# Substitutions in a nanobody against a cyanobacterial NfeD protein

The target is an NfeD family protein from Cyanobacteriota, possibly just one domain of it.

Target sequence: MSQFFDGMATVSKTIRPPFAGRVHFRGTWWNAVCQSSTTLNPGDLVRVVDREGITLIVELVSRISTIESPETIVHLESDEVRES

Starting nanobody (VHH): QVQLVESGGGLVQAGDSLRLSCAASGRTSNSIMSGWFRQALGKEREFVAVILRYGGGTYYTDSVKGRFTISRDNAKNTVYLQMNSLKPEDTAVYYCARDLLMFRDSSSYSYYSAYWGQGTQVTVSS

The site combines a loop from R16 to A20, a stretch around V33 and Q35, and strands carrying the acidic D50 and E52 alongside T55 and I57. Numbering is sequential along each chain, without an antibody scheme. All structures and binding outcomes here come from computational prediction, not measurement.

Every substitution is in the nanobody, and the residues it contacts are the target's. Each mutant is compared with the template, the best design so far.

## I32→V + Y59→L + L101→Y

I32 in CDR1 rests against V33, E52, T55 and I57, Y59 in CDR2 covers P17 and P18, and L101 in CDR3 grazes V33 and T55. The mutant badly underperforms in silico, with no reliable binding mode. Lost aromatic contact with the prolines or crowding at 101 could be responsible.

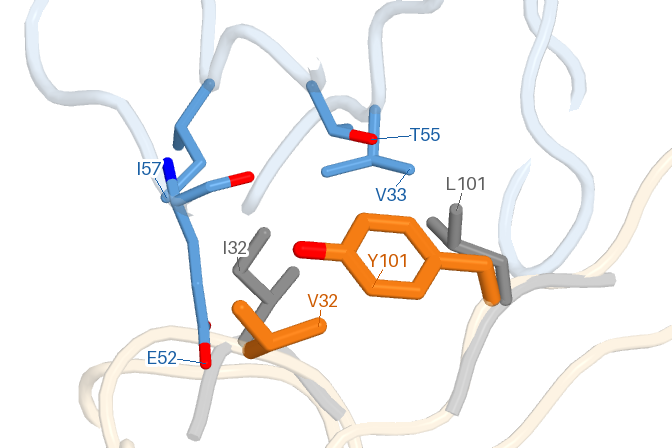
I32→V and L101→Y near target V33, E52, T55 and I57, with old side chains gray, new ones orange and target residues blue. The close-ups each come from a single predicted structure, whose polar contacts are dashed; the text goes by what most predictions agree on, which may be fewer bonds.

## S31→R + M102→F + F103→S

S31 brushes E52. M102 lies against F19 and forms a backbone hydrogen bond with A20, while F103 contacts A20 and N31. These changes are predicted to impair binding severely, leaving placement uncertain. Serine gives up the large nonpolar surface at 103, a plausible but unisolated cause.

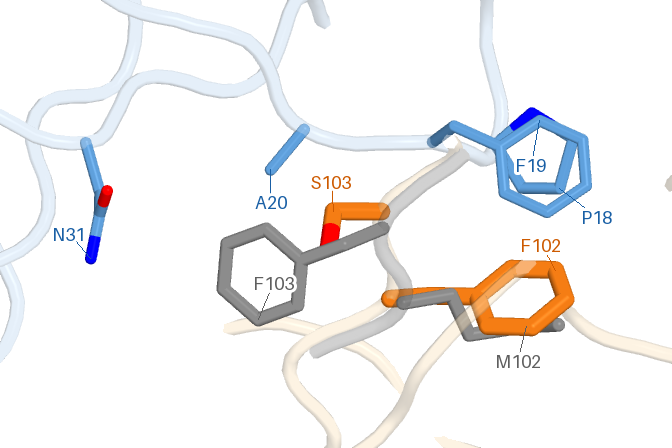
M102→F and F103→S beside target P18, F19, A20 and N31.

## I32→V + Y109→T

I32 sits against V33, E52, T55 and I57, and Y109 against F19. Predicted binding is essentially unchanged, so the template stays. V32 keeps E52 and I57 and hydrogen-bonds to E52 through its backbone. T109 only skims F19, while L101 settles against A20. Valine therefore seems an unlikely sole cause of the first mutant's loss.

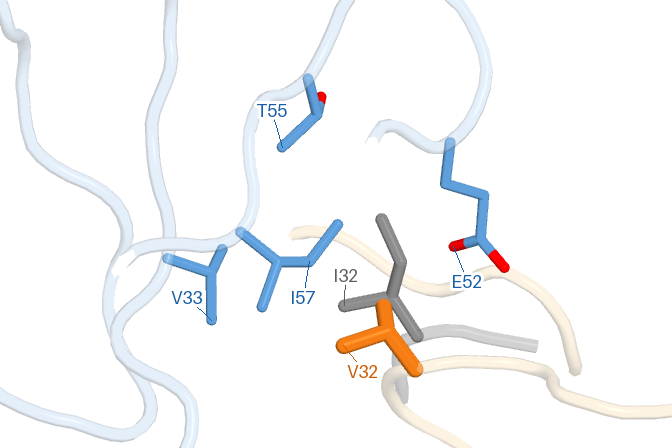
I32→V among target V33, E52, T55 and I57.

## S31→G + L101→G

Both original residues make only glancing contact, S31 with E52 and L101 with V33 and T55. This mutant is expected to be a weaker binder and has no dependable pose. Such light contacts hardly explain that, though glycines may loosen the loops.

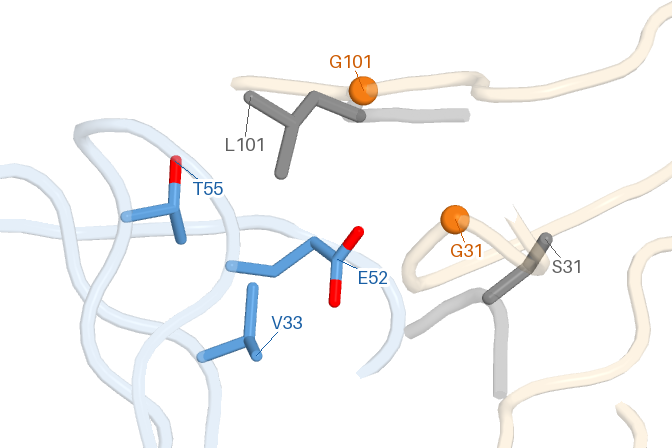
S31→G and L101→G near target V33, E52 and T55.

## L101→N + F103→M

L101 borders V33 and T55, and F103 leans on A20 and N31. The result is a predicted loss, without a trustworthy complex. Asparagine makes 101 polar and methionine replaces a rigid ring with a flexible chain, so either could cost hydrophobic contact.

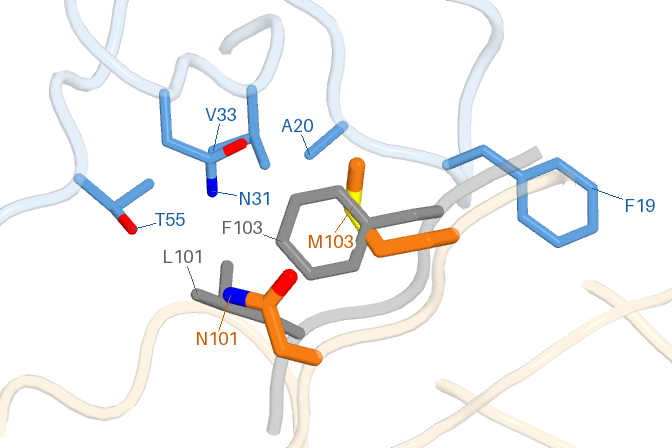
L101→N and F103→M with target F19, A20, N31, V33 and T55.

## S31→A + F103→R

S31 lies at the edge of E52, while F103 meets A20 and N31. The pair is predicted to bind far more weakly, and its position is unresolved. Arginine may suit the neighborhood of nonpolar A20 poorly, although the alanine's share is unknown.

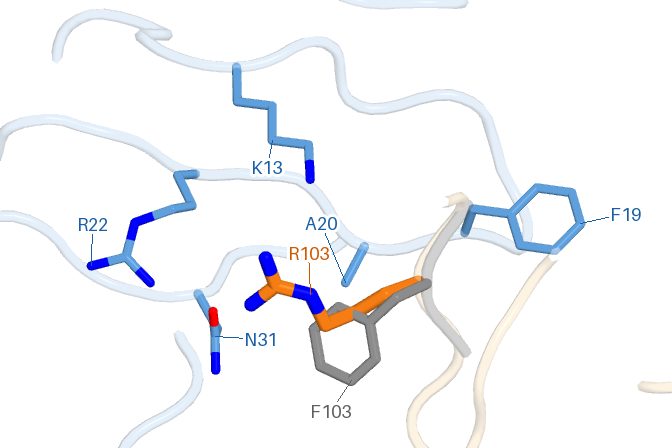
F103→R near target K13, F19, A20, R22 and N31.

## L101→N + F103→L + Y109→S

L101 skims V33 and T55, F103 contacts A20 and N31, and Y109 contacts F19. The mutant underperforms in silico and finds no convincing pose. Keeping 103 hydrophobic is apparently not enough when 101 and 109 turn small and polar.

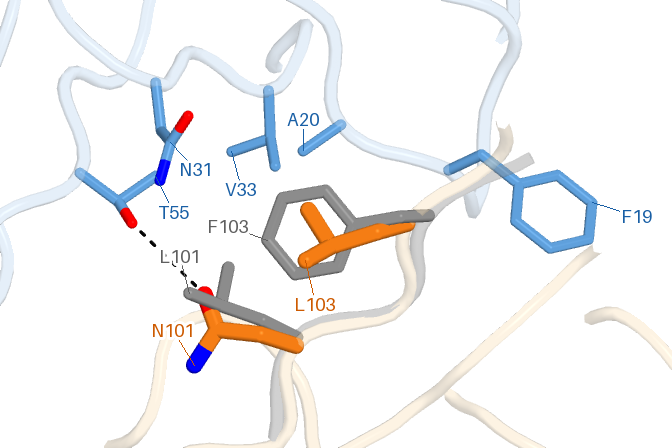
L101→N and F103→L beside target F19, A20, N31, V33 and T55.

## Y54→R + M102→L + R104→E

Y54 in CDR2 grazes Q35. M102 and R104 both lie against F19, and M102 also bonds to the A20 backbone. The combination is predicted to improve binding and becomes the template.

E104 keeps F19 and forms a salt bridge with R16. L102 retains the backbone bond and adds P18, while R54 still only grazes Q35. Elsewhere, nanobody G55 gains a backbone bond with S37, and F103 loses N31. Opposite charge beside R16 and fuller coverage of the loop probably help, but neither is tested alone.

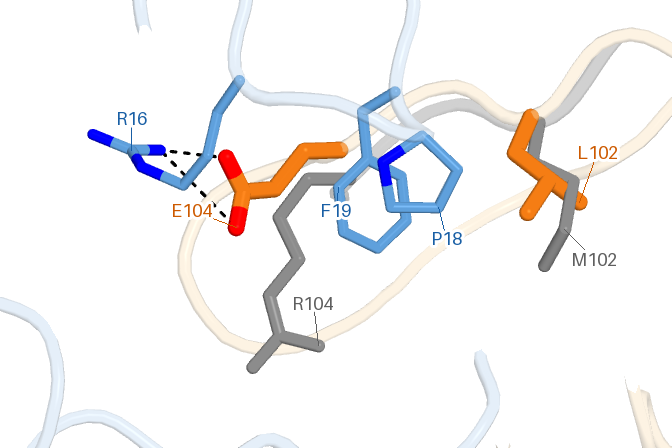
M102→L and R104→E against target R16, P18 and F19.

## L102→G + E104→P + D105→E

L102 holds P18, F19 and the A20 backbone, E104 contacts R16 and F19, and D105 has no lasting partner. A large predicted loss follows, with no credible pose. Glycine removes the hydrophobic side chain and proline removes the charge while constraining the backbone, which likely undoes the grip on this loop.

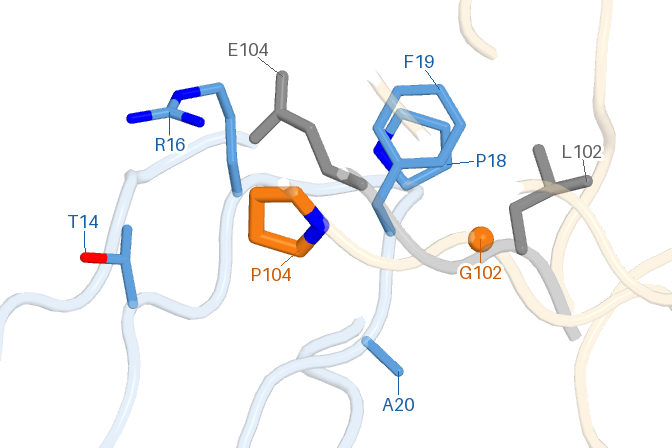
L102→G and E104→P near target T14, R16, P18, F19 and A20.

## L52→W + Y111→R

L52 in CDR2 rests on P18, whereas Y111 makes no consistent contact. The mutant is predicted to bind more weakly.

The pose shifts, with W52 against V33, C34 and Q35, and R111 still unengaged. R54 gains a salt bridge with D50 and a backbone bond to Q35, but I32 loses V33 and its bond to E52, and G55 loses S37. The bulky indole may force a poorer overall fit.

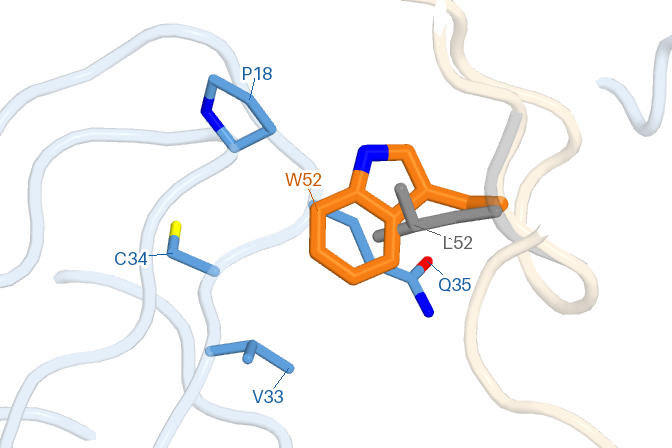
L52→W with target P18, V33, C34 and Q35.

## S31→K + R53→S

S31 just reaches E52, and R53 in CDR2 forms a salt bridge with D50. This mutant outperforms the template in silico and replaces it.

The pose shifts, and K31 takes over the D50 salt bridge, lies along E52 and hydrogen-bonds to the R51 backbone. The backbones of S53 and I32 bond to Q35, L52 moves against Q35, and nanobody S29 bonds to E52. The I32 bond to E52 and the G55 bond to S37 disappear.

Moving the positive charge to CDR1 seems to let both loops approach Q35. The earlier mutant with arginine at 31 kept R53 and also altered CDR3, so it is no clean comparison.

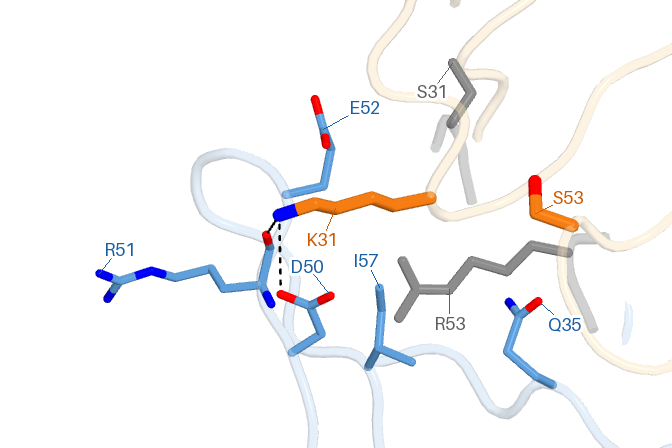
S31→K and R53→S around target Q35, D50, R51, E52 and I57.

## T28→I + D99→N

T28 in CDR1 has no regular partner, while D99 in CDR3 sits near the similarly charged E52. The pair gives a predicted gain and is carried forward.

N99 contacts and hydrogen-bonds to E52, and I28 stays off the target. The likely explanation is that an amide of similar size replaces repulsion with a hydrogen bond, although an indirect effect of I28 remains possible.

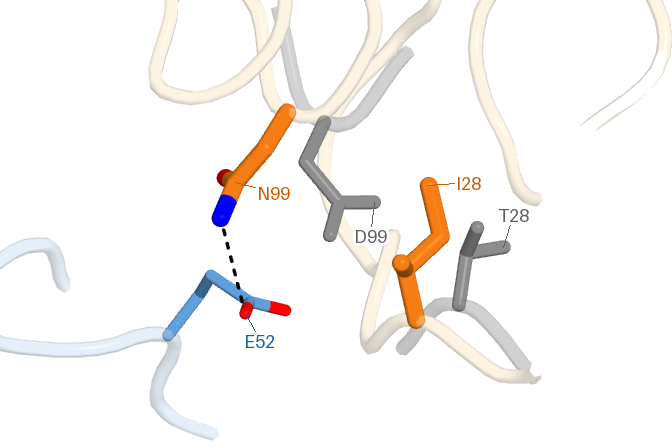
T28→I and D99→N, shown with target E52.

## K31→G + E104→P

K31 engages D50, R51, E52 and I57, while E104 contacts F19 and pairs with R16. The changes are predicted to impair binding.

G31 merely brushes E52, and P104 skims F19 and A20. I32 gains I57 but loses its Q35 bond, and Y59 bonds to the S36 backbone. These additions apparently cannot offset losing the salt bridges to D50 and R16.

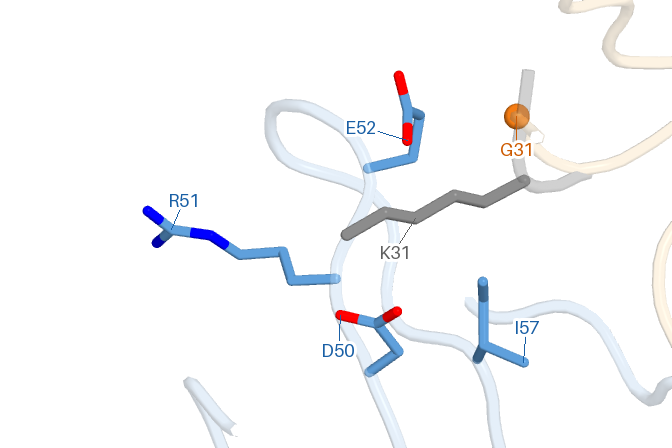
K31→G beside target D50, R51, E52 and I57.

## V50→Y + G56→T

In CDR2, V50 touches P18 and G56 forms a backbone hydrogen bond with Q35. This mutant is expected to be a much weaker binder.

Y50 still meets P18, but T56 loses steady contact. S53 loses its Q35 bond, and K31 gains one while giving up R51 and I57. The close approach may depend on glycine's small size and backbone freedom, or the tyrosine may be too bulky.

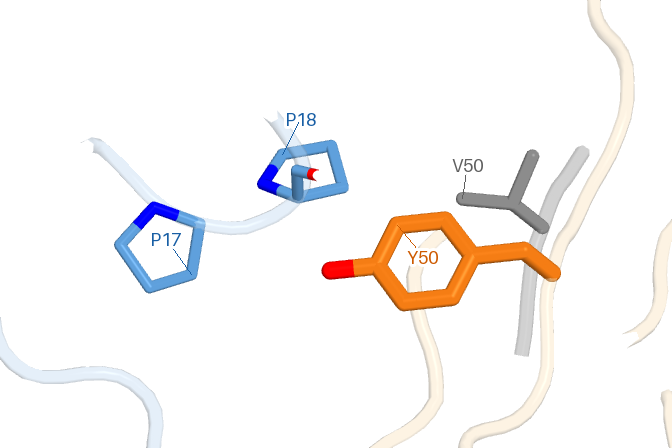
V50→Y next to target P17 and P18.

## L101→S + Y109→W

In this template, L101 lightly touches A20, V33 and T55, and Y109 grazes F19. The mutant underperforms in silico.

W109 makes fuller contact with F19, but S101 only skims T55, and E104 no longer lies against R16. Nanobody N30 gains a backbone bond to E52, and I32 gains I57. Leucine may support the shape of CDR3, which would fit the losses in every mutant replacing it.

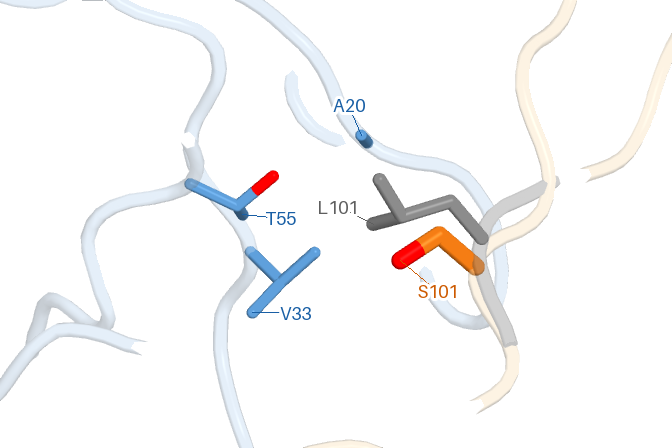
L101→S near target A20, V33 and T55.

## M33→G + S113→A

M33 in CDR1 contacts P18, and S113 has no stable partner. Predicted binding is about level, and the template is kept.

Neither new residue engages the target, and close contacts fade between L52 and Q35, N99 and E52, and E104 and R16. The contacts do not explain the tolerance, but methionine appears dispensable here.

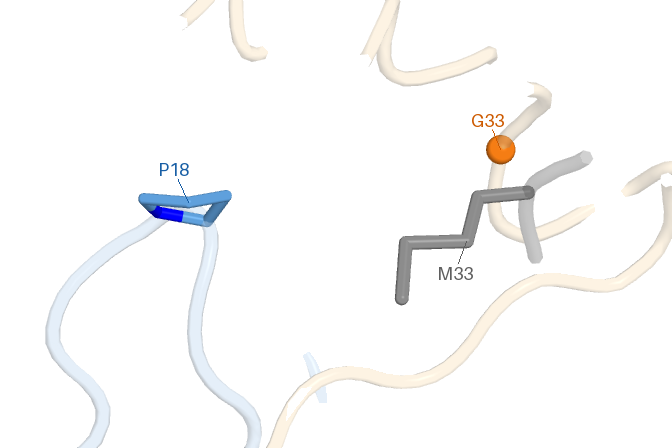
M33→G beside target P18.

## What this target wants from a binder

The best design carries T28→I + S31→K + R53→S + Y54→R + D99→N + M102→L + R104→E. It far outperforms the starting nanobody in silico, with moderate confidence in its modelled interface.

Final nanobody: QVQLVESGGGLVQAGDSLRLSCAASGRISNKIMSGWFRQALGKEREFVAVILSRGGGTYYTDSVKGRFTISRDNAKNTVYLQMNSLKPEDTAVYYCARNLLLFEDSSSYSYYSAYWGQGTQVTVSS

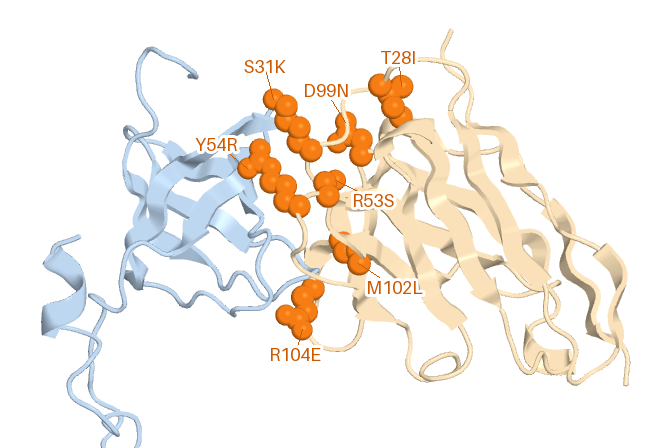
The final complex, with the target pale blue, the nanobody pale orange and substituted side chains as orange spheres.

The predictions favor matching charge locally. At the target's acidic D50 and E52, that means nanobody K31 and R54 forming salt bridges with D50, and neutral S29 and N99 hydrogen-bonding to E52. At the target's basic R16, it means an acidic residue such as E104.

Target P17 to A20 appears to prefer hydrophobic cover from nanobody V50, Y59, L102 and F103, with L102 also bonding to the A20 backbone. A branched hydrophobic residue at nanobody position 32 suits the surface around target V33 and E52. Target Q35 takes hydrogen bonds from the backbones of nanobody I32, S53, R54 and G56, which seems to favor small residues at 53 and 56.

The predictions argue against bulky aromatics at nanobody positions 50 and 52, an acid at 99, proline at 104, and replacing K31, G56, L101 or F103. Positions 33 and 109 look more forgiving. Because every mutant combines substitutions, each single-position preference remains an inference.